Engineer: The target is an antibiotic biosynthesis monooxygenase from Streptomyces, possibly one domain of it.

Target sequence: MIIVHGTTHVAPESRDAFLEEAKGTIALSLAEAGCMAYTCSEDITRPGTFHWIEEWADLETFNAHADAAHHLDFIRALADSTRIIRSAPPSGTYFDAEPLDAQRRAAMGFSISSAPGHIPS

Starting nanobody: QVQLQESGGGLVQPGGSLRLSCAASGDISNALLLGWYRQSPGKQRELVATIVNGEPRIHVYSVKGRFTISRENAKNAWYLQMNSLKPEDTGVYYCHAIFGPYSKSWGQGTQVTVSS

Backbone model:
């Protein structure tokens, strides 16, 4: 599984335009083959900073997304239609990983204190 | 979970027209995406047309200018108008709706066959 964490910094005057464009690309990305997750969330400690989480089944499906017309159109819309301040490239961190289920976590020795209904201190 | 049902498929001669309908069991006015996919024999399912933020889009170059997507919120329905049909448009057509990351629905599919 390919996992991507990205960050976008948005000028206050561009926020509504960014939200509109972002909702469009989220919807189209979620419609792509191999898209397991595609989300954008505002950082509550840094207003105007948005975190992207993407999960792709494999590299082939991620590369198809990277080259998709709607994705390239979104990147161009950010450059032309909004006053967005973005992080310098690379804008994201890439991981090749799989979710750890309870059986695998137990085999690896994850702490029992992280069980559901427990709040670690 | 919103349920979707396609209708309007069938057998048509080349150059003919069909209108596919997708009926939803619930309100579609806040959908992030309303769409139509198709699966041709021996091929993967492909995205044909969408409405996102009220904007219709055609995603398959060969159907641009021939296919049109529209919606009717009052009926919880959206449509694919297919004109100037060709044999290569033959396949199973699926409607799709996305309301959020964890709220996606597919129809059962309707067969479209373009043959003499």
């Amino acid at each position: 599984m390919i996992i991507v964490h990205g960050t976008t910094h948005v000028a206050p005057e561009s926020r509504d335009a960014f939200l509109e464009e972002a909702k469009g690309t989220i919807a189209l990305s979620l419609a792509e083959a191999g898209c397991m997750a595609y989300t954008c969330s505002e950082d509550i400690t840094r207003p105007g900073t948005f975190h992207w989480i993407e999960e792709w089944a494999d590299l082939e499906t991620f590369n198809a997304h990277a080259d998709a017309a709607h994705h390239l159109d979104f990147i161009r819309a950010l450059a032309d239609s909004t006053r967005i301040i973005r992080s310098a490239p690379p804008s994201g961190t890439y991981f090749d990983a799989e979710p750890l289920d309870a059986q695998r976590r137990a085999a690896m020795g994850f702490s029992i204190s992280s069980a559901p209904g427990h709040i670690p201190s | 979970q919103v349920q979707l049902q396609e209708s309007g498929g069938g057998l048509v001669q080349p150059g003919g027209s069909l209108r596919l309908s997708c009926a939803a069991s619930g309100d579609i006015s806040n959908a992030l995406l309303l769409g139509w996919y198709r699966q041709s024999p021996g091929k993967q399912r492909e995205l044909v047309a969408t409405i996102v933020n009220g904007e219709p889009r055609i995603h398959v170059y060969s159907v641009k200018g021939r296919f049109t997507i529209s919606r009717e919120n009052a009926k919880n329905a959206w449509y694919l108008q297919m004109n100037s049909l060709k044999p290569e448009d033959t396949g199973v057509y699926y409607c799709h709706a996305i309301f959020g990351p964890y709220s996606k629905s597919w129809g059962q599919g309707t067969q479209v066959t373009v043959s003499s």

Analyst: All structures and binding effects here are predicted, and none is measured.

Engineer: Numbering each chain sequentially, how does the binder substitution K104R affect binding?

Analyst: Favourably: predicted binding improves. In CDR3, K104 lies against the target's L30 and hydrogen-bonds to its backbone. Arginine gives up the packing but bonds to the backbones of target L30, C35 and M36, probably because its guanidinium group can serve several carbonyls. This variant becomes the baseline.

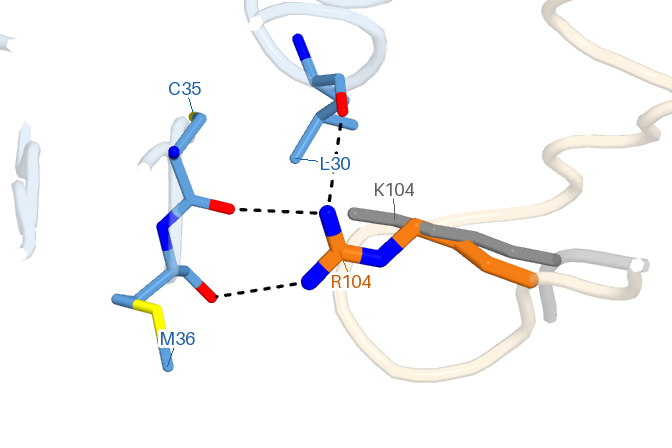
K104R beside target L30, C35 and M36, with the old side chain gray, the new one orange and target residues blue. Only one of the repeated predictions is pictured each time, with dashes for its possible hydrogen bonds; the text goes by what most predictions agree on, which may be fewer bonds.

Engineer: Does a variant with L32Y, V52I and R104Y retain less affinity than that baseline?

Analyst: Yes, far less is predicted, with no reliable placement on the target. In the baseline, L32 in CDR1 grazes target A27, while V52 in CDR2 nestles against the target helix at G24, A27 and L28. Tyrosine could hardly reproduce R104's multiple bonds, but the three effects can't be separated.

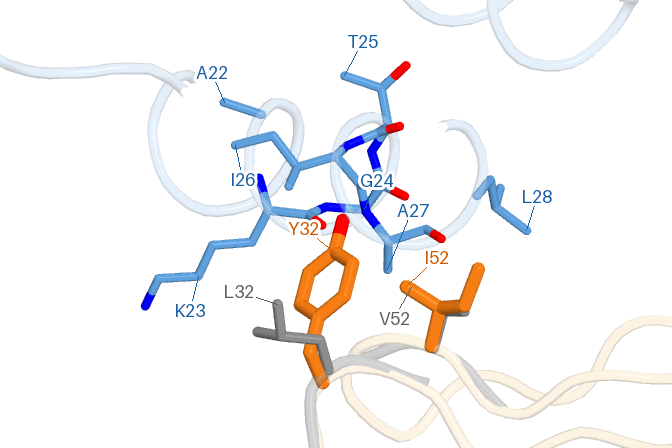
V52I and L32Y laid onto the earlier pose, near target K23, G24, A27 and L28.

Engineer: Is I98V a better binder?

Analyst: No, it is predicted to be much poorer. I98 in CDR3 rests on target L30 and A31. Valine is only one carbon smaller, yet no dependable pose emerges, suggesting that this hydrophobic contact needs isoleucine's reach.

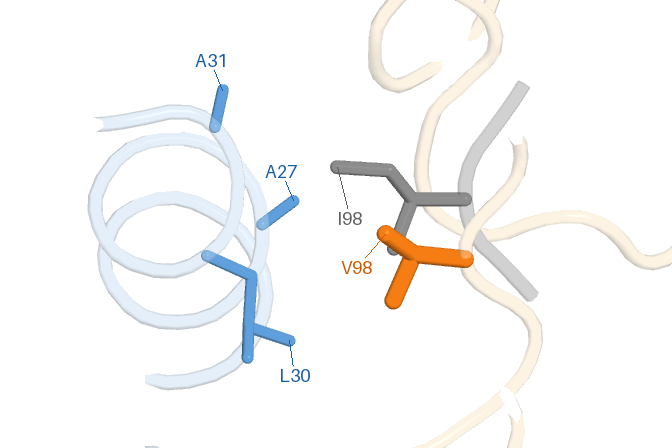
I98V with target A27, L30 and A31.

Engineer: How does L33F with R57K and G100L stack up?

Analyst: Far behind in the prediction, with its position unresolved. L33 in CDR1 normally covers target A27 and L28. R57 in CDR2 only brushes target L28 and H70, and G100 in CDR3 brushes L30. Added bulk at 33 or 100 may crowd the helix, though no substitution is isolated.

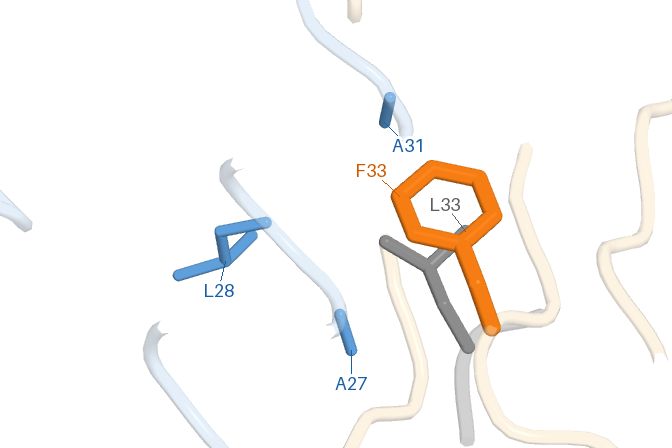
L33F with target A27, L28 and A31.

Engineer: Imagine L33E, N53Y and P101S together. How would affinity compare?

Analyst: Expected affinity is much lower, and no convincing complex forms. Glutamate puts a charge where L33 meets nonpolar residues. Tyrosine replaces N53 in CDR2, which hydrogen-bonds to the backbone of target E20, and serine removes the CDR3 proline ring lying on target L30 and T39. Any of these could contribute.

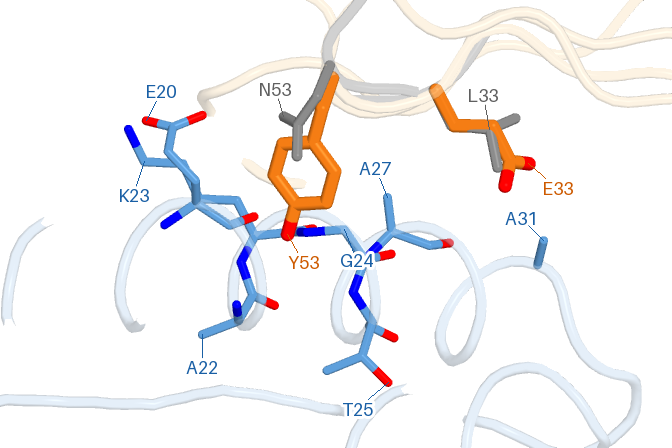
N53Y and L33E laid onto the earlier pose, near target E20, K23, G24 and A27.

Engineer: What's the verdict on I58N, G100T and Y102F?

Analyst: Favourable, with stronger modelled binding. In CDR3, Y102 only skims target A37, whereas F102 settles against the strand residue T39. Position 58 in CDR2 has no lasting contact before or after, and T100 lacks even glycine's faint touch on L30.

Elsewhere, binder L32 gains target K23, while L33 loses L28, I98 loses A31 and R104 loses its bond to L30. Removing tyrosine's hydroxyl may let the ring sit better, but the credit belongs to the trio, which enters the baseline.

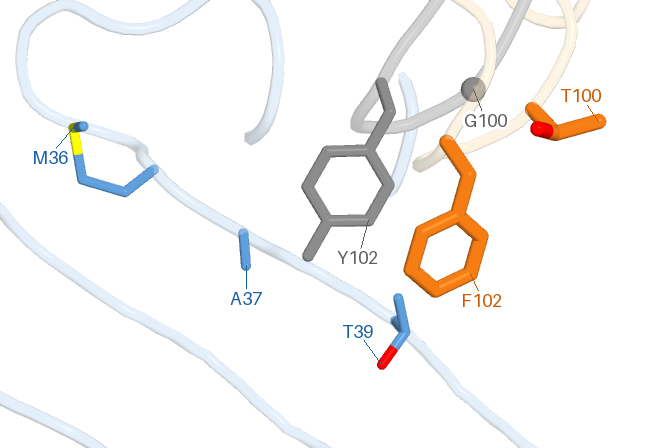
Y102F and G100T with target M36, A37 and T39.

Engineer: What do N53D, P101L and F102T do to binding?

Analyst: Predicted binding suffers badly, leaving no trustworthy pose. Aspartate lacks N53's amide donor and brings negative charge near target E20. The variant also replaces the proline now touching target L30, Y38 and T39, and the phenyl ring on T39, so there are several possible causes.

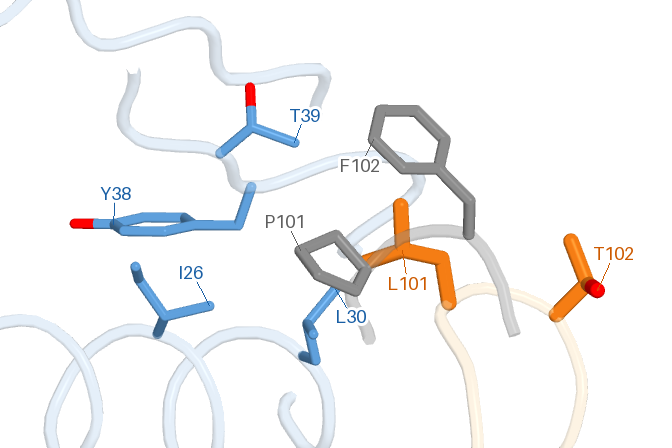
P101L and F102T with target I26, L30, Y38 and T39.

Engineer: Does I98T with P101Y and F102L retain less affinity?

Analyst: Yes, far less is expected, and its docking is uncertain. Threonine is shorter and more polar than the isoleucine on target L30. Swapping both neighbouring rings at 101 and 102 may also reshape the loop where it meets target T39.

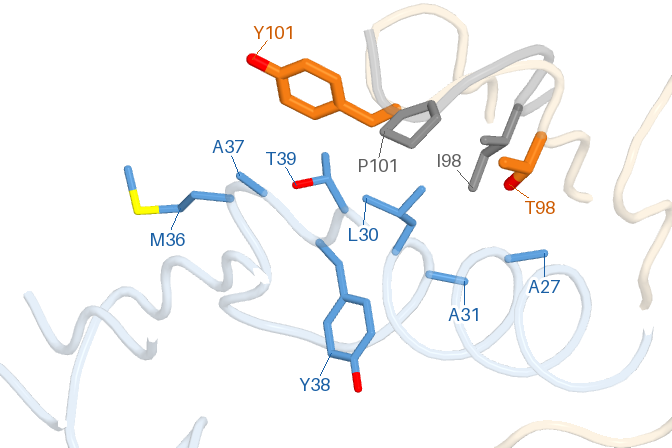
P101Y and I98T with target A27, L30, A31, Y38 and T39.

Engineer: Is L33W a better binder than the baseline?

Analyst: No, a much poorer one in the prediction, without a settled binding mode. L33 sits against target A27, whose tiny side chain lets the binder approach closely. An indole probably needs more room than that leaves.

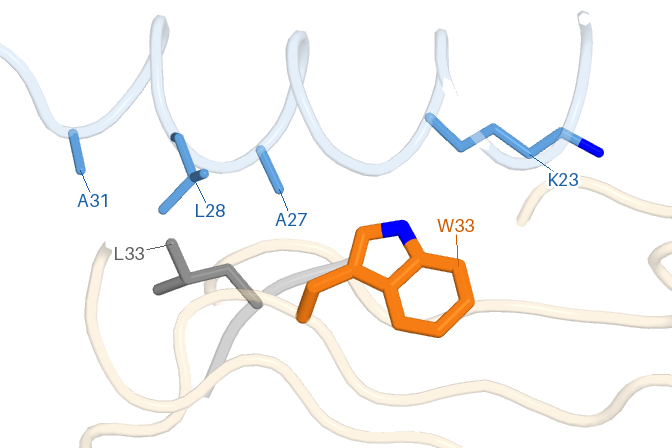
L33W with target K23, A27, L28 and A31.

Engineer: Where does N53S with R104N stand?

Analyst: Far behind on computed binding, with no clear placement. Serine may be too short to keep N53's bond to the target E20 backbone. R104 by now only skirts target L30, C35 and M36, but its replacement could still matter.

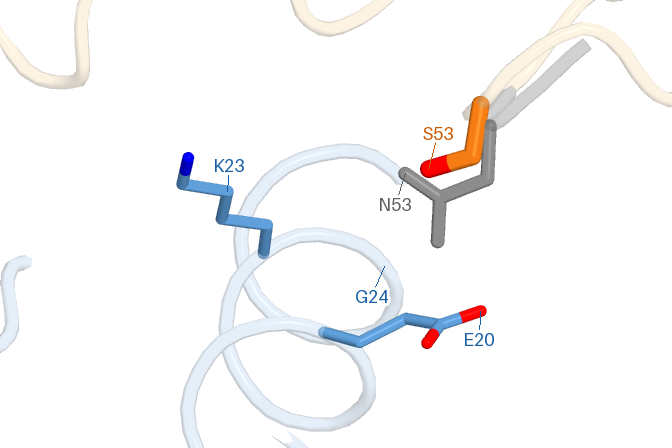
N53S laid onto the earlier pose, near target E20, K23 and G24.

Engineer: Suppose the only difference is V52I. How does affinity compare?

Analyst: Predicted affinity is much lower, and no credible pose remains. Valine fits against target G24, A27 and L28, where glycine and alanine leave a shallow patch on the helix. One extra carbon seems to overfill it. That may also account for the earlier variant containing V52I.

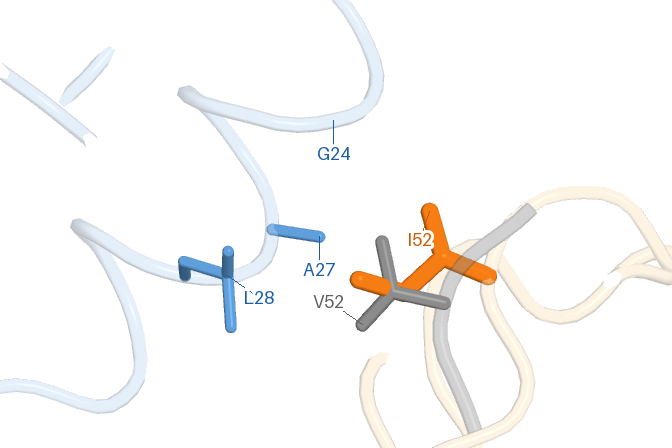
V52I with target G24, A27 and L28.

Engineer: What's the verdict on E55R with S103D?

Analyst: Favourable: binding is predicted to strengthen, and both join the baseline. Neither position 55 in CDR2 nor 103 in CDR3 keeps a persistent target contact, before or after, so contacts don't explain the gain. Longer-range electrostatics or loop shape might.

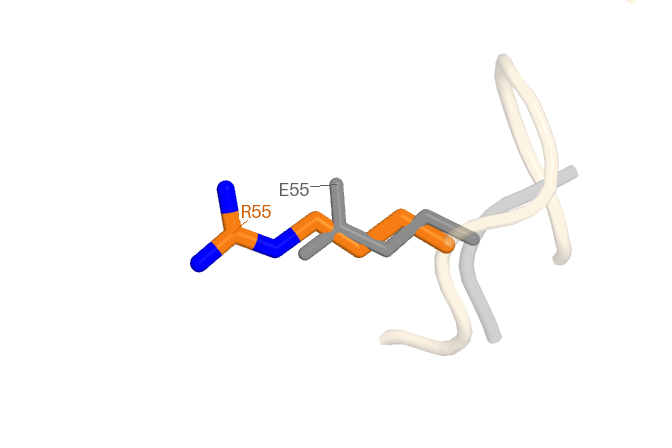
E55R, with no target residue close enough to be drawn.

Engineer: How do I98F and P101H affect binding?

Analyst: Unfavourably: modelled binding weakens and the pose shifts. F98 keeps target L30 and adds A27, while H101 keeps L30 but loses proline's contact with T39. Binder L32 gains target A27, and binder W106 gains A31.

However, the binder's framework residue Y37 loses its hydrogen bond to the A31 backbone, and V52 leaves G24 and A27. The new contacts apparently don't repay the loss of that close fit.

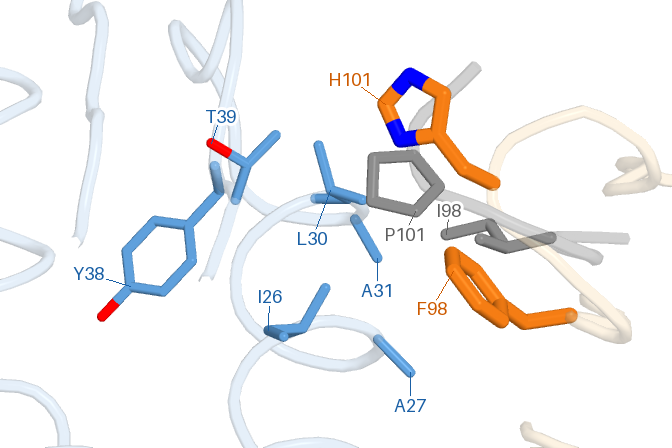
I98F and P101H with target A27, L30, A31 and T39.

Engineer: Does N53G with R57G and R104K retain less affinity?

Analyst: Yes, far less is predicted, with no well-defined complex. The glycines remove N53's bond to target E20 and the contact R57 now makes with target L28, and may loosen CDR2. Lysine restores the starting residue at a position now on the fringe of the interface. Their shares are unknown.

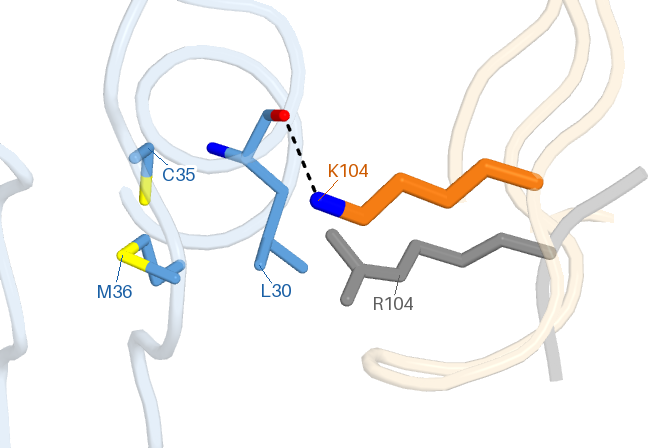
R104K with target L30, C35 and M36.

Engineer: Is L33I with N53T a better binder?

Analyst: No, it is expected to be far poorer, and can't be placed reliably. L33 is back against both target A27 and L28 in this baseline, and N53 still bonds to E20. Both replacements branch close to the backbone, so they may have suitable chemistry but an awkward shape.

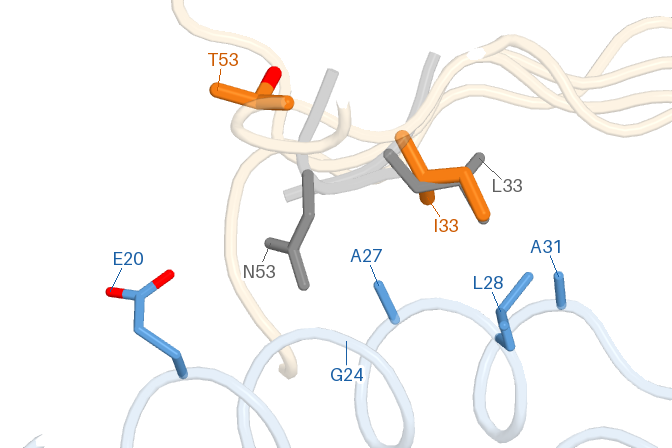
L33I and N53T with target E20, G24, A27 and L28.

Engineer: How does P101N alone stack up?

Analyst: Far behind in the prediction. Proline touches target L30 and T39, while asparagine holds no lasting contact. Binder I98 moves from target L30 to A27, F102 moves from T39 to I26, V52 loses A27, and binder T50 picks up L28. This rearrangement suggests that proline both supplies a nonpolar surface and holds CDR3 in register.

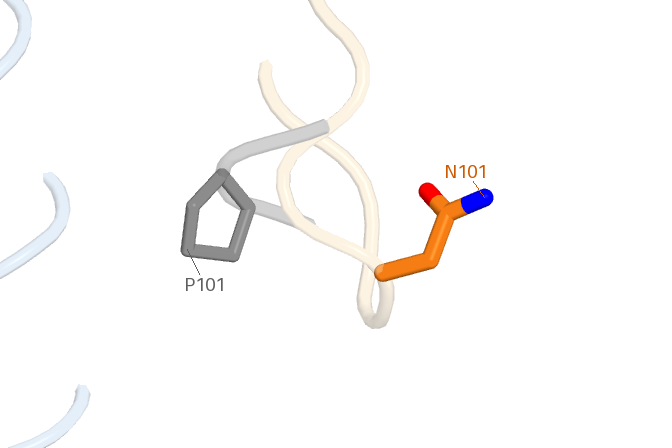
P101N with the old binder laid onto the new pose, and no target residue close enough to be drawn.

Engineer: And how would affinity compare with H59V and P101I?

Analyst: Computed affinity is much lower, with the pose undetermined. H59, in the CDR2 region, only grazes target L28. Isoleucine keeps position 101 hydrophobic but lacks the backbone constraint of the proline on target L30 and T39. That may be the cause, though H59V could contribute.

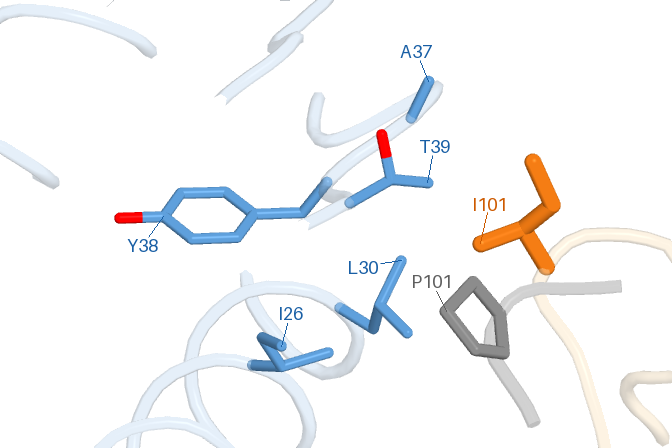
P101I with target I26, L30, Y38 and T39.

Engineer: Which design is best overall?

Analyst: The one carrying E55R, I58N, G100T, Y102F, S103D and K104R. It is predicted to bind far better than the start, with moderate confidence in its interface.

Final nanobody: QVQLQESGGGLVQPGGSLRLSCAASGDISNALLLGWYRQSPGKQRELVATIVNGRPRNHVYSVKGRFTISRENAKNAWYLQMNSLKPEDTGVYYCHAIFTPFDRSWGQGTQVTVSS

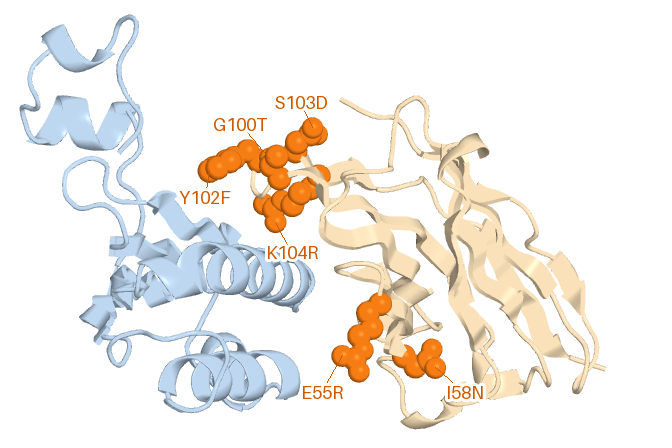
The whole final complex, with the target pale blue, the binder pale orange and side chains that differ from the start as orange spheres.

Engineer: What does this target want from a binder?

Analyst: The predictions favour closely fitted nonpolar side chains along the target helix from K23 to A31: binder L32 at K23, L33 at A27 and L28, V52 at G24, A27 and L28, and I98 at L30. Binder R57 also leans on L28. Beside the helix, they favour a rigid P101 spanning target L30 and T39, with F102 on T39.

Hydrogen bonds to the target backbone complete the interface, from binder N53 to E20 and from binder Y37 to A31. Arginine is preferred to lysine at 104, although its bonds fade in later designs.

The predictions argue against enlarging V52, shortening I98, putting tryptophan at 33 or replacing P101. Every variant replacing N53 also fares badly, though always alongside other substitutions. The modelled gains come from the edges of the interface and beyond, with the core residues kept.